# A minibinder against the sheet face of ribosomal protein bL21c

The binder covered a largely hydrophobic patch of β-strands, edged by charged residues and the N-terminus, on the large ribosomal subunit protein bL21c from Pavlovaceae.

Target sequence: MNYAIVEACGKQYWFEPGFFYEVDRLVGTEPGDKISFNKILLVREGETSKLGKPCLKDITVNATVMRHSLDKKVVVFKMRPKKRSRFKTGFRRKITRIHIDSIT

The 75-residue starting binder: GGRELILDFPAPSKGKSPEEIKRNARIIAEDMLLVAFAMREEPTEEKVKELVRKGVIRVLKKYPKRAKVRVIIKL

In silico complex, binder last:
């Protein structure tokens, strides 16, 4: 197995080269953009792994932005004080689909 | 109360037996926990290996290149 665990936007992602992943919206990017993740927390190459303390300095994960979209709706409800009513609202979080090109 | 950590993630499945998929899932889960413990400054590899060893690994669905895997860990 060949993969990296990276930190981006306050979240940890597990990335395997050659696959697509949906991440929180990468603001300021456009489809076709080449991007790099530099906060690499762990890299696995077969049976060997390297754990960052806190990050690995000489490792970069390279990706290509595919598209921006909305994820499925998330149900949110609130109860109003003294009226004891509920509201349900739907909203879709903003995401970016990326292709993981390489771990270098 | 006990707590459970549930990890759902894809694992490589092409040309692999259910046992191979579970072995790989164990390794991935250990790496995920090592990262989580390192971020909280609780870095004990032996504890991580033991927690995952005692956990339950299930293959939920198999696709051509990947399988959906669930790892359940009691904390």
């Amino acid at each position: 197995m060949n993969y990296a665990i990276v930190e981006a936007c306050g979240k940890q992602y597990w990335f395997e080269p050659g696959f697509f992943y949906e991440v929180d919206r990468l603001v300021g990017t456009e489809p076709g953009d080449k991007i790099s993740f530099n906060k690499i927390l762990l890299v696995r190459e077969g049976e060997t792994s390297k754990l960052g303390k806190p990050c690995l300095k000489d490792i970069t994960v390279n990706a290509t932005v595919m598209r921006h979209s909305l994820d499925k709706k998330v149900v949110v409800f609130k109860m109003r004080p003294k009226k004891r009513s509920r509201f349900k609202t739907g909203f879709r979080r903003k995401i970016t689909r990326i292709h993981i090109d390489s771990i270098t | 109360g006990g707590r459970e950590l549930i990890l759902d993630f894809p694992a490589p499945s092409k040309g692999k037996s259910p046992e191979e998929i579970k072995r790989n899932a164990r390794i991935i889960a250990e790496d995920m926990l090592l990262v989580a413990f390192a971020m909280r400054e609780e870095p004990t590899e032996e504890k991580v290996k033991e927690l995952v060893r005692k956990g339950v690994i299930r293959v939920l669905k198999k696709y051509p290149k990947r399988a959906k895997v669930r790892v359940i860990i009691k904390l």

The binder's first helix lay across this patch, from the target's Met1 past Tyr3 and Trp14 to Leu51, with its first and third strands alongside. All structures and effects described here were predicted computationally, and none was tested by experiment. Each variant was made from, and compared with, the best design so far, called the baseline.

## The first helix and its neighbors

The A11V, L34R, M39L, P43L variant was predicted to bind more tightly than the starting design and became the baseline. Binder Arg34 packed against target Leu51, which the leucine had only grazed, but also brought its positive charge near target Arg44. Leu39 lost methionine's contact with target Gln12, and positions 11 and 43 made no lasting contact. These changes did not clearly explain the gain.

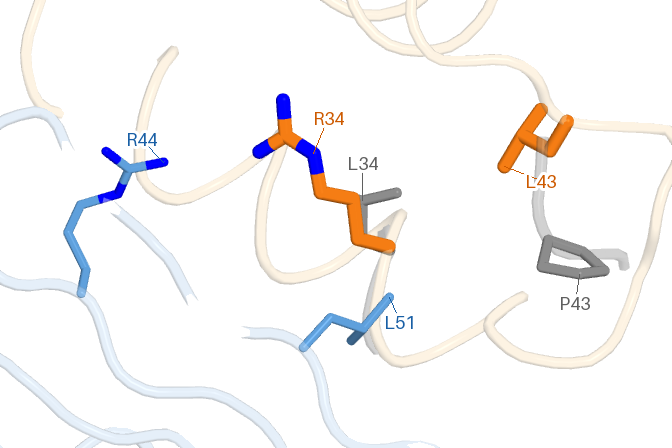
L34R and P43L near target Arg44 and Leu51, with old side chains in gray, new ones in orange and target residues in blue. Here and below, any dashes link polar atoms that lie close in one sampled model; the text counts only contacts that most of the models share.

I27V with I28V had essentially no effect on predicted binding, and the baseline stood. Despite each losing a carbon, both helix residues kept their target partners: Met1 and Arg44 for position 27, and Met1, Tyr3 and Trp14 for position 28.

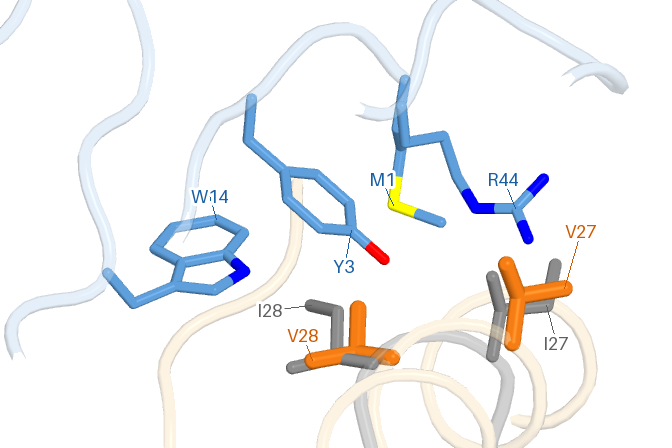
I27V and I28V beside target Met1, Tyr3, Trp14 and Arg44.

Following P10Q, N24K, D31Q and R34A, the binder was expected to bind far less tightly, and it could not be placed reliably. In the baseline, Pro10 had rested on target Trp14, Asn24 on Met1 and Arg34 on Leu51. Binder Asp31 had hydrogen-bonded to target Tyr3, packed against Tyr3 and Leu42, and formed a salt bridge with Arg44. Neutral glutamine cannot form that bridge, although the combined mutations left the cause open.

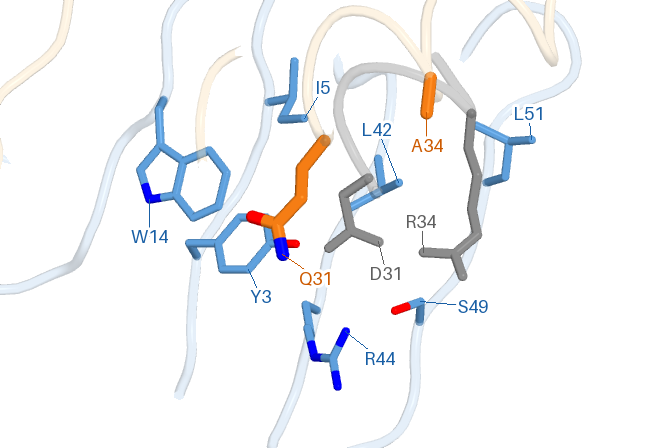
D31Q and R34A near target Tyr3, Leu42, Arg44 and Leu51.

The V35M, L39W variant was modelled as a much weaker binder. Val35 had nestled among target Ile5, Leu41 and Leu42, whereas methionine missed Leu42. Trp39 found no stable partner, and binder Arg34 left target Leu51. A compact, branched side chain may suit this hydrophobic cluster better, but the tryptophan could also have been responsible.

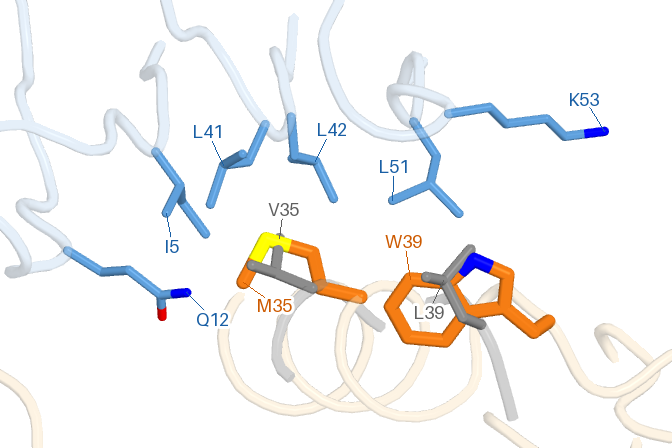
V35M and L39W near target Ile5, Gln12, Leu41 and Leu42.

I27V alone was neutral in the predictions and was not retained. Valine still packed against target Met1 and Arg44, suggesting that isoleucine's extra carbon contributed little.

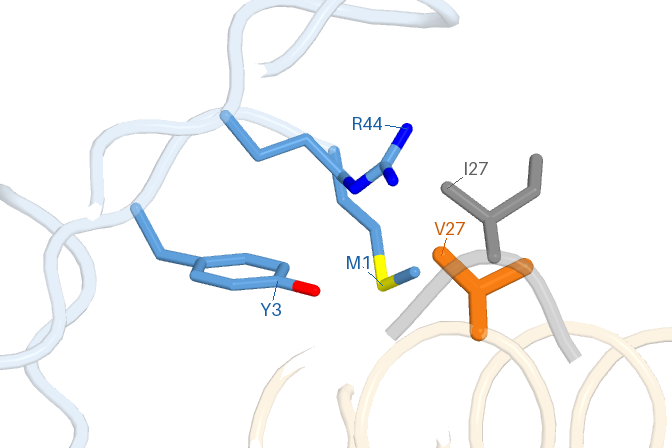
I27V beside target Met1, Tyr3 and Arg44.

After I28V, R34L, L39M and E41I, predicted affinity fell sharply. Val28 kept isoleucine's partners, Leu34 still met target Leu51 without the nearby like charges, and positions 39 and 41 made no persistent contact. Binder Pro12 gained target Met1, while binder Arg66 lost target Tyr21. Such modest changes did not account for the loss. Since Val28 had been tolerated earlier, the other mutations were the likelier cause.

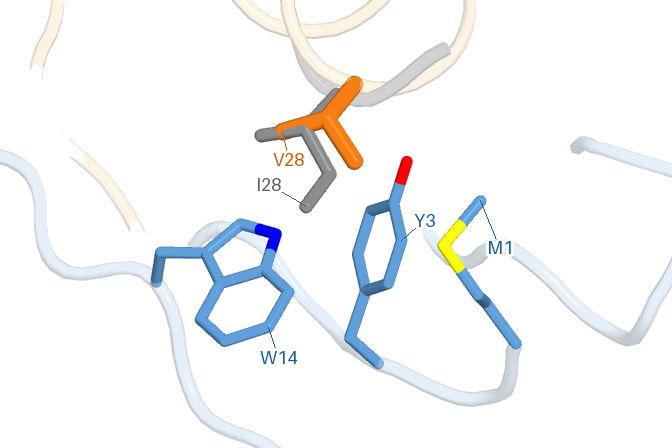
I28V against target Met1, Tyr3 and Trp14.

The N24F, D31I, A38Y, R66Y variant was predicted to bind far more weakly, with no dependable binding mode. Isoleucine could not reproduce Asp31's polar bonds to target Tyr3 and Arg44. Aromatic rings also replaced binder residues lying at target Met1 (position 24), Leu51 (38), and Phe19 and Tyr21 (66), so no single mutation could be blamed.

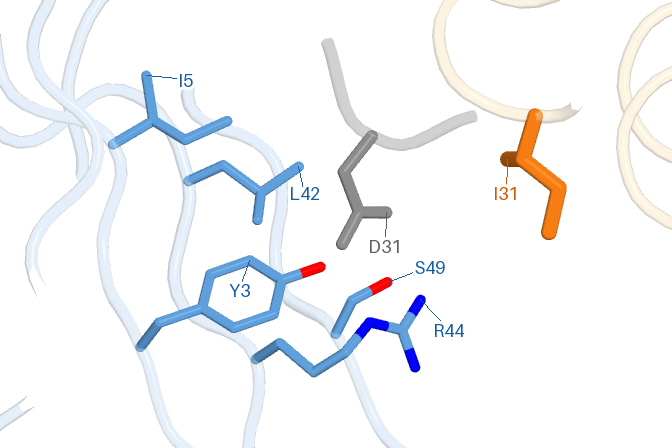
D31I, laid onto the baseline pose, near target Tyr3, Leu42 and Arg44.

Together, I27F, I28L, V35I and A38Y were unfavorable for computed binding. The binder shifted, and positions 27 and 28 both left target Met1 and formed backbone hydrogen bonds to Tyr3. Ile35 kept valine's partners, while Tyr38 reached target Leu51, Lys53 and Pro54, where alanine had only brushed the surface. The added bulk may have displaced the helix, and the new contacts did not appear to compensate.

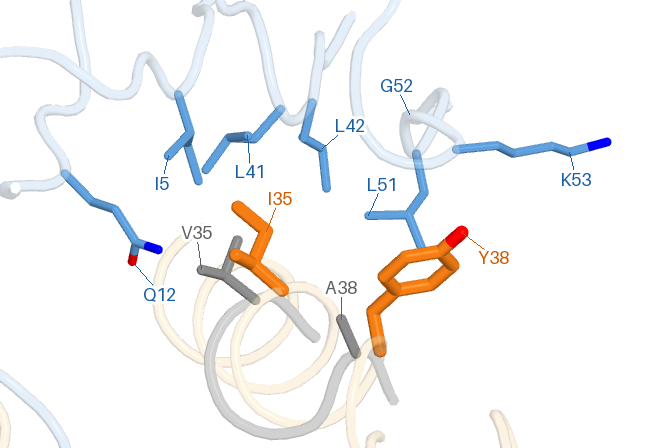
V35I and A38Y near target Leu41, Leu42, Leu51 and Lys53, with the old binder laid onto the new pose.

## The Tyr3–Arg44 site

Following P10I and D31V, the binder was expected to hold the target much less tightly, and its position became uncertain. Pro10 had contacted target Trp14 from the first strand. Valine at 31, though close to aspartate in size, offered nothing polar to target Tyr3 or Arg44, a plausible but unisolated cause.

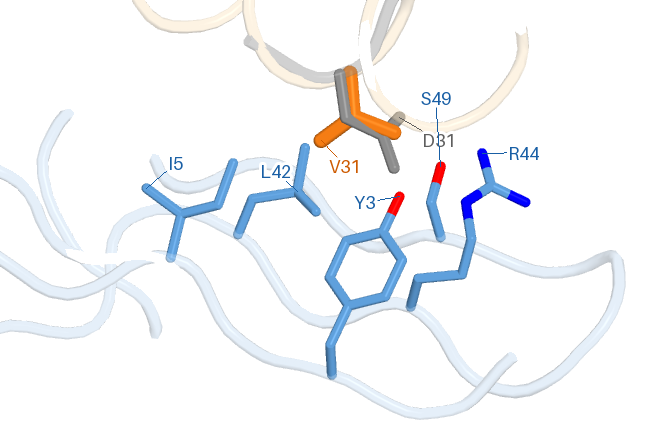
D31V, laid onto the baseline pose, near target Tyr3, Leu42 and Arg44.

The D31S variant was predicted to bind far less tightly and had no reliable pose. This single mutation showed that a small polar residue was insufficient. Serine can hydrogen-bond, but it is shorter than aspartate and has no charge to pair with target Arg44.

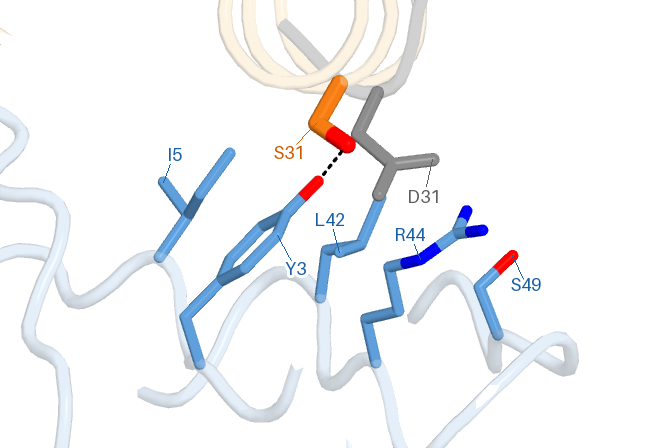
D31S near target Tyr3, Leu42 and Arg44.

D31W was likewise strongly unfavorable in the model, leaving no credible placement. A large ring might have packed against target Tyr3 and Leu42, yet it apparently could not substitute for the carboxylate's hydrogen bond and salt bridge.

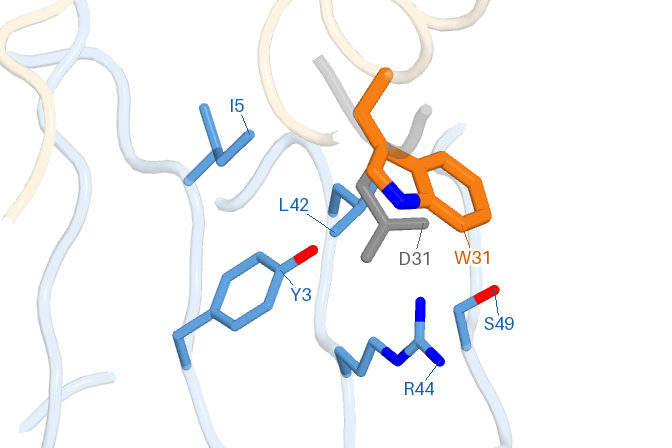
D31W near target Tyr3, Leu42 and Arg44.

## The surface around Met1 and Trp14

After P10E and E41G, predicted binding tightened, and both mutations entered the baseline. Glu10 only skimmed target Trp14, where proline had packed, and loop position 41 remained without a steady partner. Binder Arg34 and Arg66 also lost their packing against target Leu51 and Tyr21, respectively. The contacts did not explain the improvement, and neither mutation was tested alone.

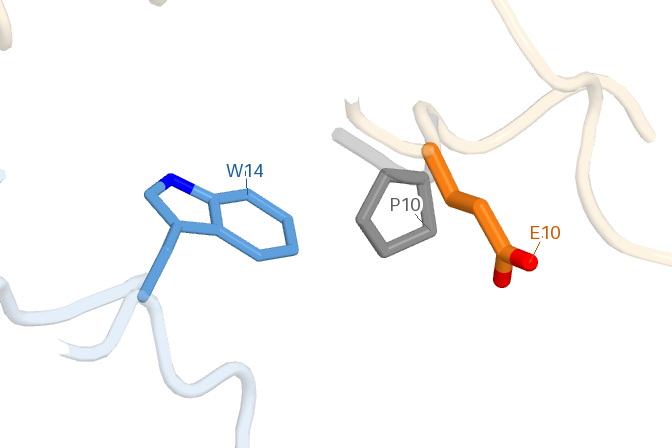
P10E beside target Trp14.

The I28G variant was expected to bind more tightly and became the new baseline. Isoleucine had packed against target Met1, Tyr3 and Trp14, which glycine scarcely reached. The binder's first strand gained contacts instead: Phe9 with target Trp14, and Val11 and Pro12 with Met1. Although glycine generally destabilizes helices, removing the side chain here may have let the strand settle closer, which trimming to valine had not achieved to the same extent.

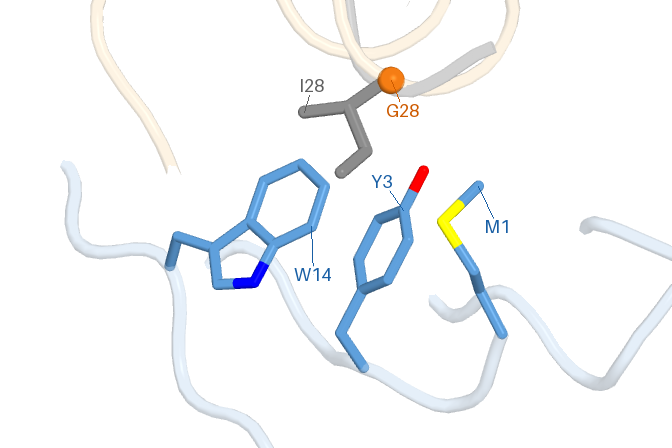
I28G opposite target Met1, Tyr3 and Trp14.

## Across the center of the sheet

D31K was highly unfavorable for predicted binding, and no convincing pose emerged. Lysine removed the carboxylate that had engaged target Tyr3 and Arg44. It may also have repelled the arginine, although the neutral replacements suggested that losing the aspartate was enough.

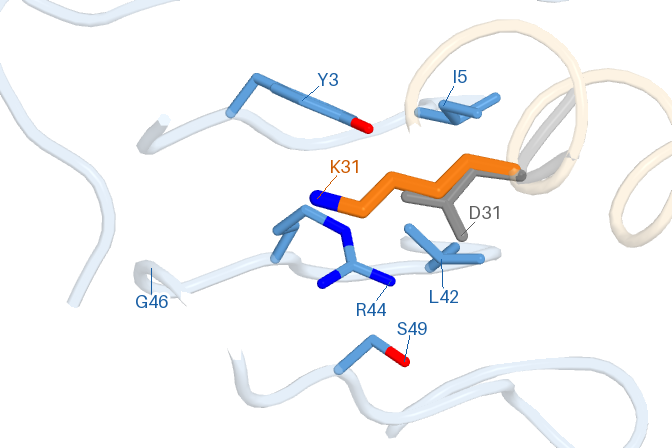
D31K, laid onto the baseline pose, near target Tyr3, Leu42 and Arg44.

Following P12L, G28S, D31H and L43M, modelled binding weakened greatly and the binder's placement was unresolved. Pro12 had packed against target Met1, Gly28 had lain lightly over Met1, Tyr3 and Trp14, and Leu43 had grazed Leu51. The missing Asp31 salt bridge was the likeliest explanation, so the variant said little about the other mutations.

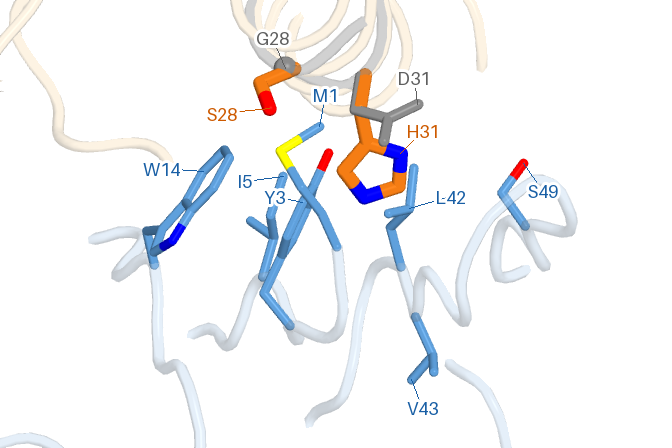
D31H and G28S, laid onto the baseline pose, near target Met1, Tyr3, Trp14 and Leu42.

The F9Y, V11I, N24T, V35A variant was predicted to bind far less tightly. Ala35 kept target Leu41 but lost Ile5 and Leu42. The binder shifted, with Tyr9 remaining on target Trp14 and positions 11, 12 and 24 moving there from Met1. Binder Arg23 lost its salt bridge to target Glu47, and binder Glu10 approached the like-charged target Glu22. An underfilled hydrophobic cluster may have contributed to this slippage.

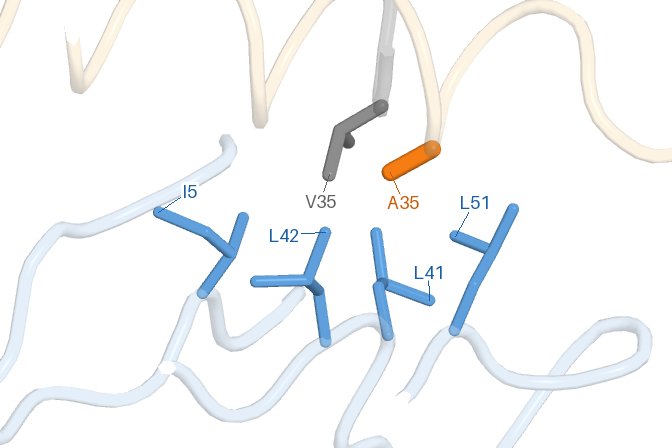
V35A near target Ile5, Leu41, Leu42 and Leu51.

K16L, N24D, G28V and E46K were jointly unfavorable for computed affinity. Binder positions 16 and 46 stayed without stable contacts, and Asp24 still touched target Met1. Val28 restored packing on target Met1, Tyr3 and Trp14, but binder Phe9 and Val11 lost their contacts and the Arg23 bridge to target Glu47 disappeared. This was consistent with a side chain at 28 holding the strand away, though it did not isolate that effect.

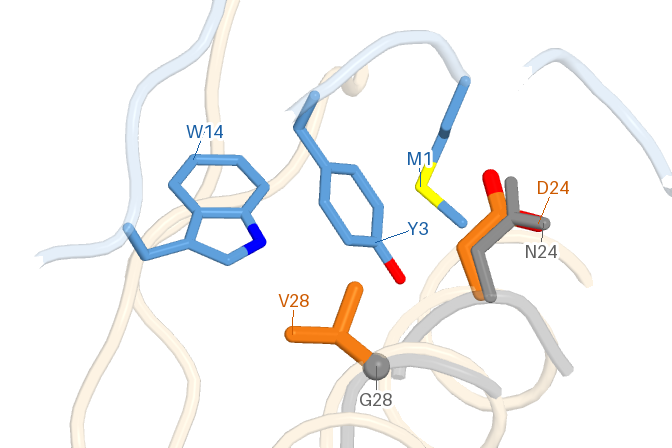
G28V and N24D beside target Met1, Tyr3 and Trp14.

## What the predictions favor

The best design carried P10E, A11V, I28G, L34R, M39L, E41G and P43L. It was predicted to bind far better than the starting design, with a confidently modelled interface.

Final sequence: GGRELILDFEVPSKGKSPEEIKRNARIGAEDMLRVAFALRGELTEEKVKELVRKGVIRVLKKYPKRAKVRVIIKL

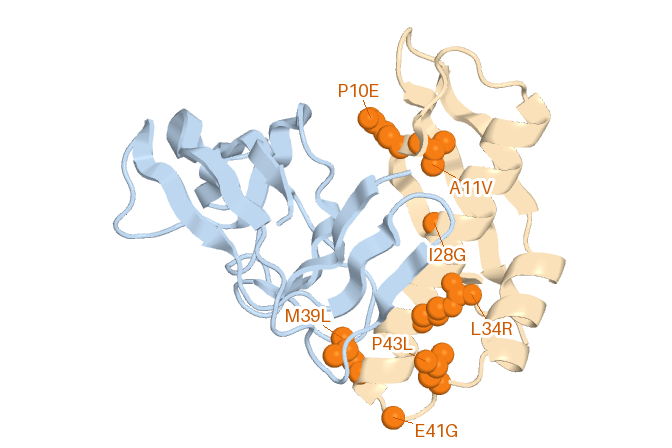
The final complex, with the target in pale blue, the binder in pale orange and side chains that differ from the start as orange spheres.

The predictions most clearly favored aspartate at binder position 31, bonded to target Tyr3 and Arg44. Every replacement tried abolished a reliable pose, although glutamate was untested. At position 28 they favored glycine, with binder Phe9 against target Trp14 and Val11 and Pro12 against Met1. Position 27 accepted either isoleucine or valine. Valine at 35 appeared to suit target Ile5, Leu41 and Leu42, and alanine at 38 to suit Leu51, though neither position was varied alone. At the edges, binder Arg23 and Arg66 formed salt bridges with target Glu47 and Glu16.

On this evidence, a design should avoid losing the carboxylate at 31, and should be cautious about refilling position 28, resizing position 35 or adding bulky aromatic residues along the helix.